# Substitutions in a minibinder against an Oleiagrimonas universal stress protein

A tyrosine on one helix of the target, a universal stress protein from Oleiagrimonas, is the most distinctive residue of the site, which also includes neighboring loops. The binder is a helical protein of 63 residues. All structures and binding changes described here are computed predictions, not experimental observations.

Target sequence: MYKRILISTDGSEHSKRAIAQGVTLARSLGASVVGLNAAPSLSIDANKMDDISHSMEVEYRRAVEEQSRAMLSEIEKAAGEAGVSCQTHFLYGDPVHRSIIKAADDNHCDLVVMGSHGRGSVGTLLLGSVTQKVLAHDERPVLVVR

Starting binder: NIAAALANATREERVEFYAGRYRRIIEILEERLERGEDGDDEEREEIRFDIRVLENMLRRLAQ

Backbone model:
Amino acid sequence: MYKRILISTDGSEHSKRAIAQGVTLARSLGASVVGLNAAPSLSIDANKMDDISHSMEVEYRRAVEEQSRAMLSEIEKAAGEAGVSCQTHFLYGDPVHRSIIKAADDNHCDLVVMGSHGRGSVGTLLLGSVTQKVLAHDERPVLVVR
Amino acid sequence: NIAAALANATREERVEFYAGRYRRIIEILEERLERGEDGDDEEREEIRFDIRVLENMLRRLAQ
């Protein structure tokens, strides 16, 4: 049924449960996994860009990417233990939901697996904003893990 | 340009230049959190994450 599953993580507990469920599903189906961590560019007012050089943005991206390696290694470890083929990617710059959809397109994924929420608590909401936006803008199946 | 300005700088001068820039961004982000003008808890937690990344970059510069 599914052949190539994108698993998105932001290091949150919901995304860690999404990793576990997504890898288990991939094993059961004989599917491969594409792991993704995505981060938007640093959110700074344009009128303060003179204080932030392009080289500074590059250094910030590198710092975020380094933290991303720990998150992505979590997917790699889970897939390895399950005998599931895995690639991982880090994307930076775009809004997170757009990076998720782009990564799924570029890697020919037929399922997206993600947590119901990200790093922030939303109390009364059923879904975090990234998850809502993926569901609104992507037509491929999405497995939302609570 | 920044590359030319730093070409003859000592290591300590380069560290202080970048440390100053990281502190500036942290100040901007902290001001956004203090005003409480932005939306929900998710948005505020993303700002806190950015601050933590920048603080770690500062600590690495000091090493």
């Amino acid at each position: 049924m599914y052949k190539r599953i994108l698993i998105s993580t932001d290091g949150s507990e919901h995304s860690k449960r999404a990793i576990a469920q997504g890898v288990t599903l991939a094993r059961s189906l004989g599917a491969s996994v594409v792991g993704l961590n995505a981060a938007p560019s640093l959110s700074i007012d344009a009128n303060k860009m003179d204080d932030i050089s392009h080289s500074m943005e590059v250094e910030y991206r590198r710092a975020v990417e380094e933290q991303s390696r720990a998150m992505l290694s979590e997917i790699e470890k889970a897939a390895g233990e399950a005998g599931v083929s895995c690639q991982t990617h880090f994307l930076y710059g775009d809004p997170v939901h757009r990076s998720i959809i782009k990564a799924a397109d570029d890697n020919h994924c037929d399922l997206v697996v993600m947590g119901s929420h990200g790093r922030g608590s939303v109390g009364t909401l059923l879904l975090g904003s990234v998850t809502q936006k993926v569901l609104a803008h992507d037509e491929r199946p999405v497995l939302v893990v609570r | 340009n920044i590359a030319a300005a730093l070409a003859n700088a000592t290591r300590e001068e380069r560290v202080e230049f970048y440390a100053g820039r990281y502190r500036r961004i942290i100040e901007i982000l902290e001001e956004r959190l203090e005003r409480g003008e932005d939306g929900d808890d998710e948005e505020r937690e993303e700002i806190r994450f950015d601050i933590r990344v920048l603080e770690n970059m500062l600590r690495r510069l000091a090493q």

Each round alters the best design so far and is compared with it. All substitutions are in the binder.

Round 1. With Arg32 to His, Glu42 to Ala, Glu45 to Met and Arg60 to Tyr, predicted affinity decreases sharply. The original residues hydrogen-bond to the target's Ser43 backbone and Ser129, lie against its Arg119 and Gly120, and form a salt bridge with its Glu66. The variant cannot be placed reliably, so losing these polar contacts is only a plausible cause.

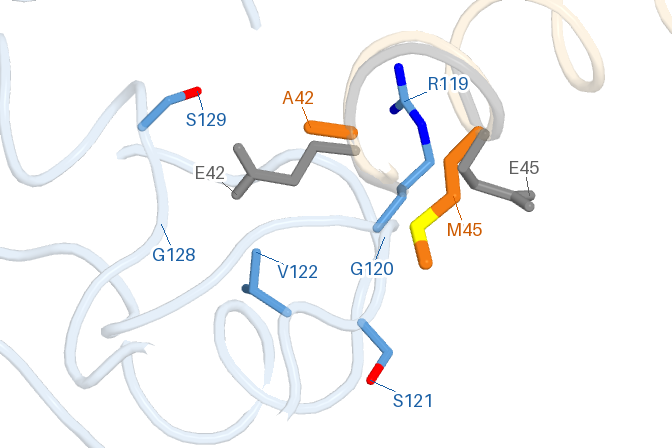
Glu42 to Ala and Glu45 to Met, overlaid on the earlier pose near Arg119, Gly120 and Ser129, with old side chains gray, new ones orange and target residues blue. The close-ups each come from a single predicted structure, whose polar contacts are dashed; the text goes by what most predictions agree on, which may be fewer bonds.

Round 2. Tyr18 to Glu, Arg24 to Asn, Asp41 to Thr and Glu45 to Thr together are predicted to impair binding. The binding position is again uncertain. Asparagine cannot reproduce the salt bridge from Arg24 to the target's Asp51, and threonine has less reach than Glu45 toward the target's Arg119. Tyr18 and Asp41 make only marginal contact.

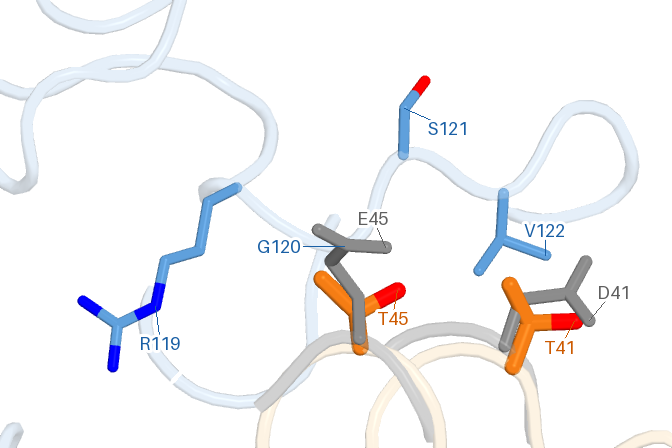
Glu45 to Thr and Asp41 to Thr beside target residues Arg119 to Val122.

Round 3. Glu31 to Asp leaves predicted affinity about the same. Neither acid at this second-helix position makes lasting contact with the target. The starting design remains the best so far.

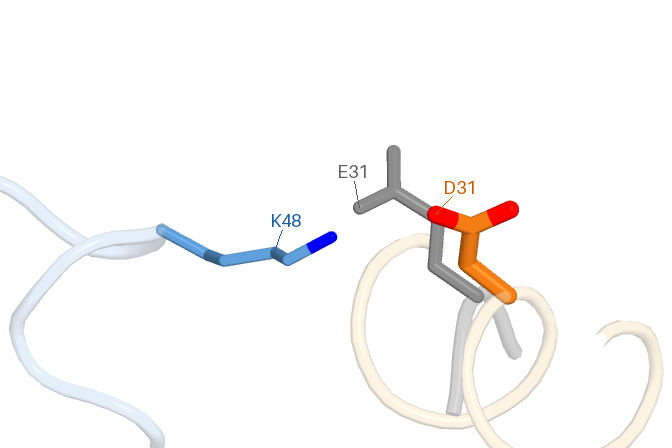
Glu31 to Asp, with the target's Lys48.

Round 4. A variant with Ile25 to Gly, Phe49 to Tyr and Asn56 to Gln comes out ahead in the prediction. On the third helix, Tyr49 keeps the contact with the target's Arg119 and adds a hydrogen bond to its Gln67. Gln56, longer than asparagine, also bonds to Gln67. Gly25 gives up most of the isoleucine's packing against the target's Ile44 and Met56. The new hydrogen bonds may explain the gain, but no substitution is isolated. All three are carried forward.

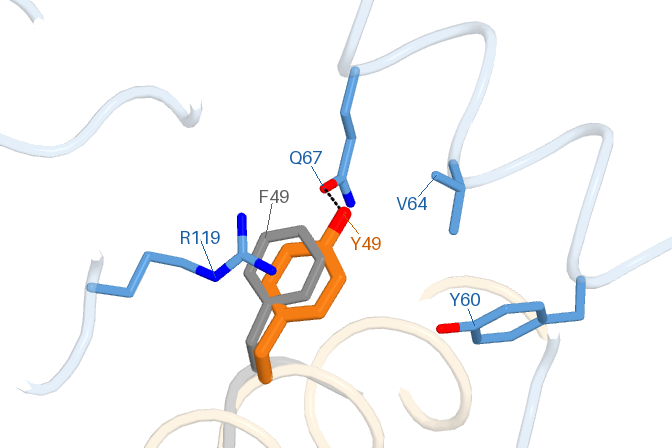
Phe49 to Tyr among the target's Tyr60, Val64, Gln67 and Arg119.

Round 5. Glu31 to Pro, Asp50 to Glu and Met57 to Tyr are predicted to impair binding severely. Asp50 and Met57 both rest against the target's Tyr60, and Asp50 hydrogen-bonds to it. Larger side chains might crowd this area, and proline may distort the second helix, but the variant yields no dependable structure in which to check.

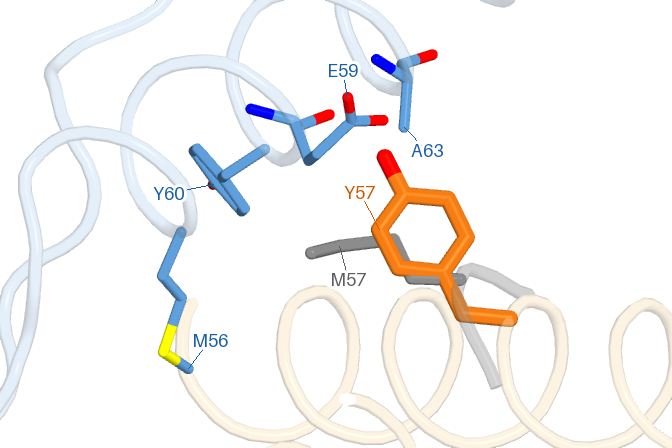
Met57 to Tyr, overlaid on the earlier pose near the target's Met56, Glu59, Tyr60 and Ala63.

Round 6. Arg32 to Tyr alone causes a large decrease in predicted affinity. The arginine only grazes the target's Ser43 at this stage, and the variant has no reliable placement, so the contacts do not explain the loss. A rigid ring may fit poorly beside this loop.

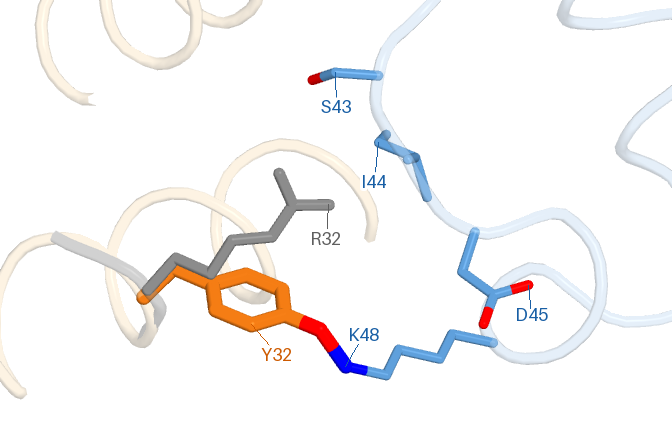
Arg32 to Tyr beside the target's Ser43, Ile44, Asp45 and Lys48.

Round 7. The combination of Arg24 to Ile, Gly25 to Val and Val53 to Tyr falls far behind in the prediction. Isoleucine cannot make the hydrogen bond from Arg24 to the target's Lys48 backbone. Tyrosine may be too bulky where Val53 meets the target's Tyr60 and Val64. Both explanations are tentative, since the modelled complex is unreliable.

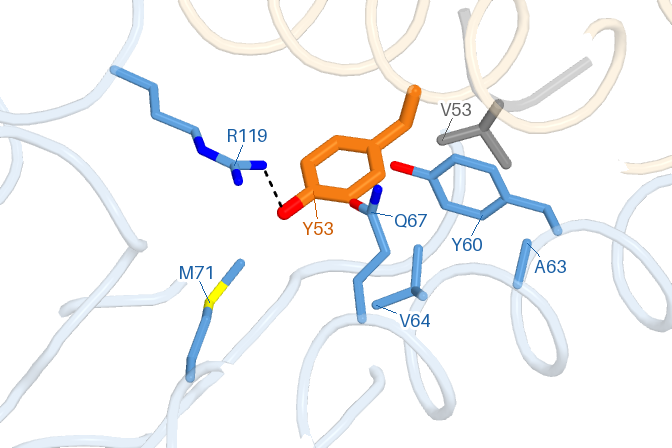
Val53 to Tyr near the target's Tyr60, Ala63, Val64 and Gln67.

Round 8. With Asp50 to Gln, predicted affinity increases greatly. The aspartate hydrogen-bonds to the target's Tyr60. Glutamine instead bonds to the backbone of the target's Ser41 and Ser43 and to the Ser43 side chain, while still lying against Leu42 and Tyr60. Its longer reach and its amide, which both donates and accepts hydrogen bonds, probably suit this loop. The binder also shifts, bringing its Tyr18 and Tyr22 onto the target's Glu59 and breaking the bonds from its Glu42 to Ser129. This becomes the best design so far.

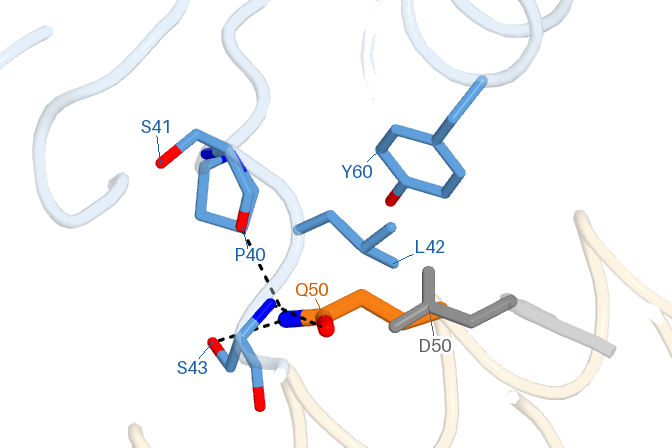
Asp50 to Gln with the target's Pro40 to Ser43 and Tyr60.

Round 9. Ile2 to Val makes no appreciable difference in the prediction. On the first helix, the isoleucine brushes the target's Ser53, whereas valine sits against Ser55. The contact appears peripheral, and Ile2 stays.

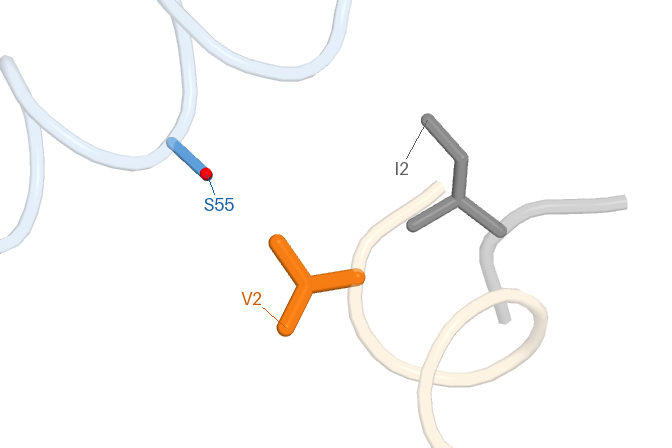
Ile2 to Val near the target's Ser55, with the old binder overlaid on the new pose.

Round 10. Predicted affinity decreases with Tyr22 to Asn, Val53 to Leu and Arg60 to Lys. Asn22 loses the tyrosine's hydrogen bond to the target's Glu59 and most of its packing on Met56. Lys60 does not keep the salt bridge to the target's Glu66. Leu53 extends its contacts to the target's Ala63 and Gln67, but any benefit appears to be outweighed.

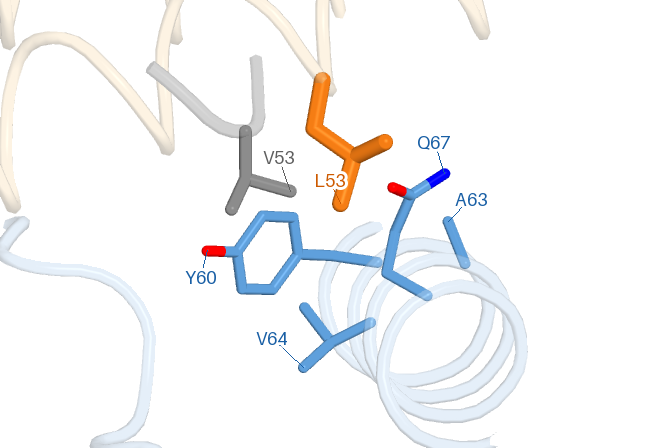
Val53 to Leu against the target's Tyr60, Ala63, Val64 and Gln67.

Round 11. Tyr18 to Lys, Arg48 to Leu, Val53 to Leu and Met57 to Phe leave the variant far behind in the prediction. Leu53 loses the target's Val64, and Phe57 keeps only Ala63, giving up Glu59 and Tyr60. Lys18 scarcely reaches the target's Glu59, and position 48 has little contact either way. Poorer packing along the target helix is a likely contributor.

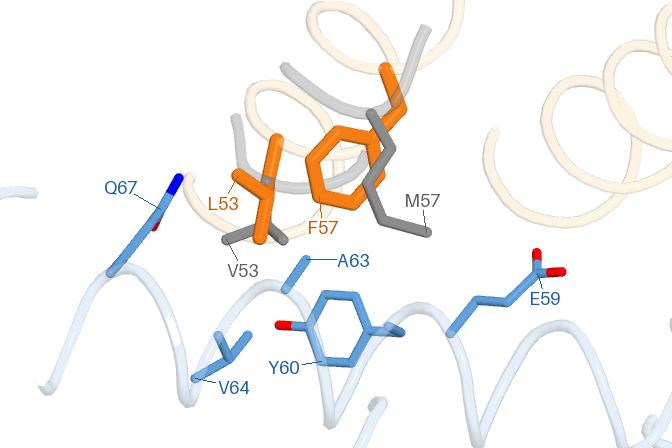
Val53 to Leu and Met57 to Phe facing the target's Glu59, Tyr60, Ala63 and Val64.

Round 12. Arg21 to Ser, Glu37 to Asp, Glu43 to Lys and Glu46 to Ala are predicted to improve binding. Ser21 replaces the arginine's glancing contacts with packing on the target's Ile52, which the binder's Phe17 now also meets. Ala46 stays against the target's Pro40 but loses a hydrogen bond to the Val96 backbone. Positions 37 and 43 have no steady contact. Elsewhere, the binder's Arg32 bonds to Ser43, and its Tyr18 and Tyr22 leave Glu59. Smaller side chains may allow a closer fit, although individual effects cannot be separated. All four substitutions are kept.

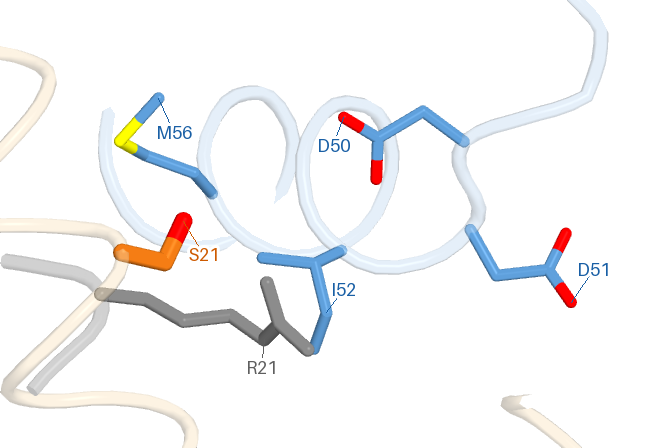
Arg21 to Ser near the target's Asp50, Asp51, Ile52 and Met56.

Round 13. After Ile28 to Gln, predicted affinity is essentially unchanged. The isoleucine lightly touches the target's Ile44, while glutamine packs on Ile44 and Asp45 and bonds to the Asp45 backbone. The added contacts bring no evident benefit, and Ile28 is retained.

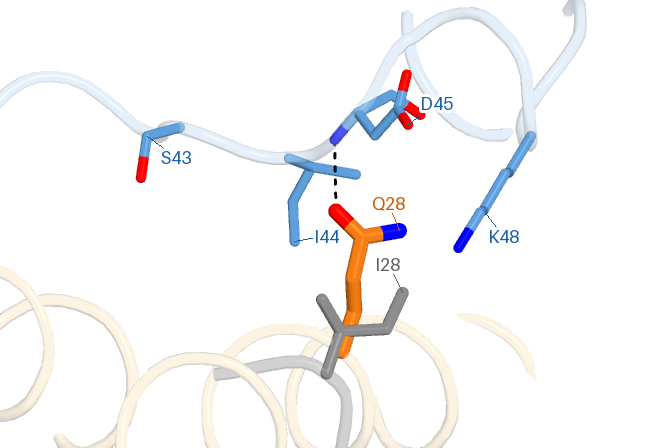
Ile28 to Gln beside the target's Ser43, Ile44, Asp45 and Lys48.

Round 14. Met57 to Gln is predicted to impair binding. Methionine lies across the target's Glu59 and Tyr60, whereas glutamine meets only Ala63. A flexible, nonpolar chain probably covers this surface better than an amide, and perhaps better than the rings tried earlier in combination.

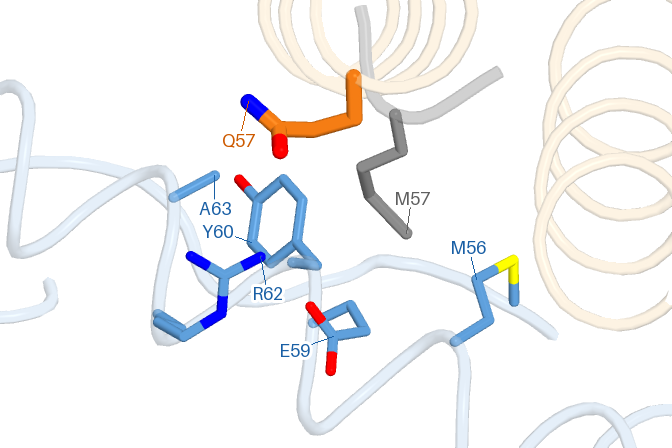
Met57 to Gln near the target's Glu59, Tyr60, Arg62 and Ala63.

Round 15. Glu45 to Asp comes out about level in the prediction. The shorter acid loses contact with the target's Gly120 but keeps the hydrogen bond to Ser129, which may be the more important interaction. Glu45 stays.

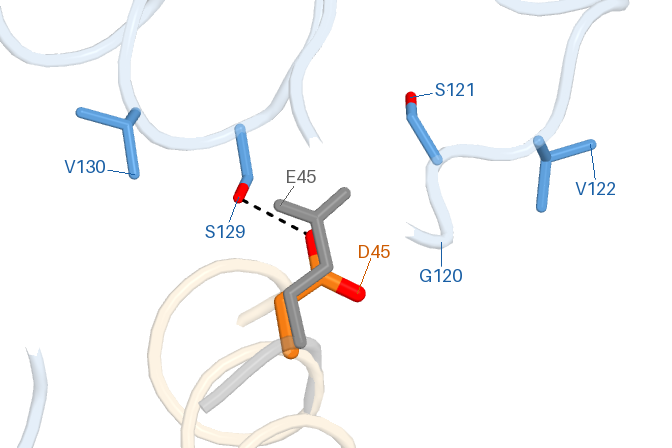
Glu45 to Asp near the target's Gly120, Ser121, Ser129 and Val130.

Round 16. With Glu42 to Asp, Glu45 to Gln, Gln50 to His and Gln56 to Ala, predicted affinity decreases steeply. Asp42 keeps a salt bridge to the target's Lys133 and bonds to Ser129, but loses the glutamate's hydrogen bonds to Val96 and His97. His50 bonds to the target's Ser41 and Tyr60 but no longer to Ser43. Gln45 and Ala56 lose the bonds to the target's Ser129 and Gln67, respectively. Any of these losses could contribute.

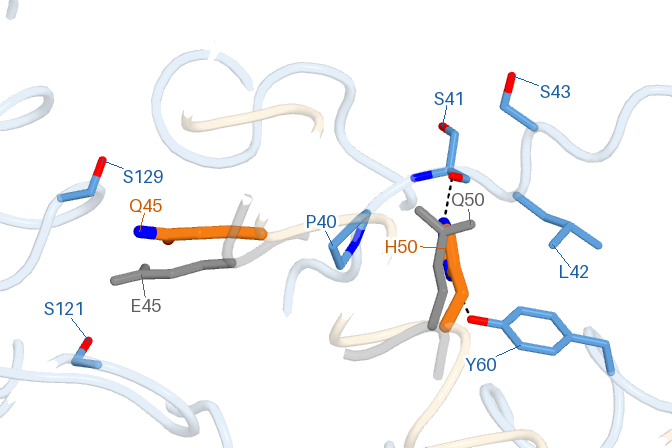
Gln50 to His and Glu45 to Gln with the target's Ser41, Ser43, Tyr60 and Ser129.

The best design overall is that of round 12, which also carries the substitutions from rounds 4 and 8. It comes out far ahead of the starting design in the prediction, and its interface is modelled with confidence.

Final binder: NIAAALANATREERVEFYAGSYRRGIEILEERLERGDDGDDEKREAIRYQIRVLEQMLRRLAQ

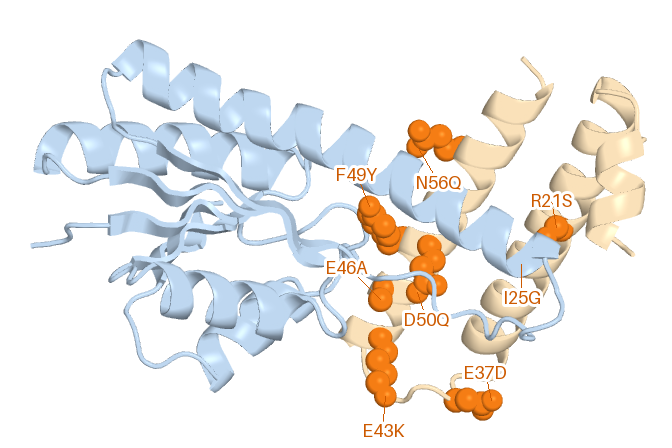
The final complex, with the target pale blue, the binder pale orange and side chains that differ from the start as orange spheres.

For this target, the predictions favor a third helix that pairs hydrogen bonds with compact nonpolar packing. Single substitutions give the clearest support to Gln50, which bonds to the target's Ser41 and Ser43, and Met57, which covers its Glu59 and Tyr60. They also favor arginine over tyrosine at position 32, beside the target's Ser43.

Other preferences rest on contacts and combined substitutions. The binder's Val53 and Tyr49 pack against the target's Val64, Gln56 bonds to its Gln67, and Arg60 pairs with its Glu66. Glu42 reaches the target's Val96, His97 and Lys133, while either acid at position 45 serves its Ser129. On the second helix, Phe17, Tyr18 and the small Ser21 meet the target's Ile52, with Tyr22 on its Met56 and Leu29 on its Ile44. The predictions caution against rings at binder positions 32, 53 and 57, a polar residue at 57, and shorter side chains at 42 and 56, although several of these were tried only in combination.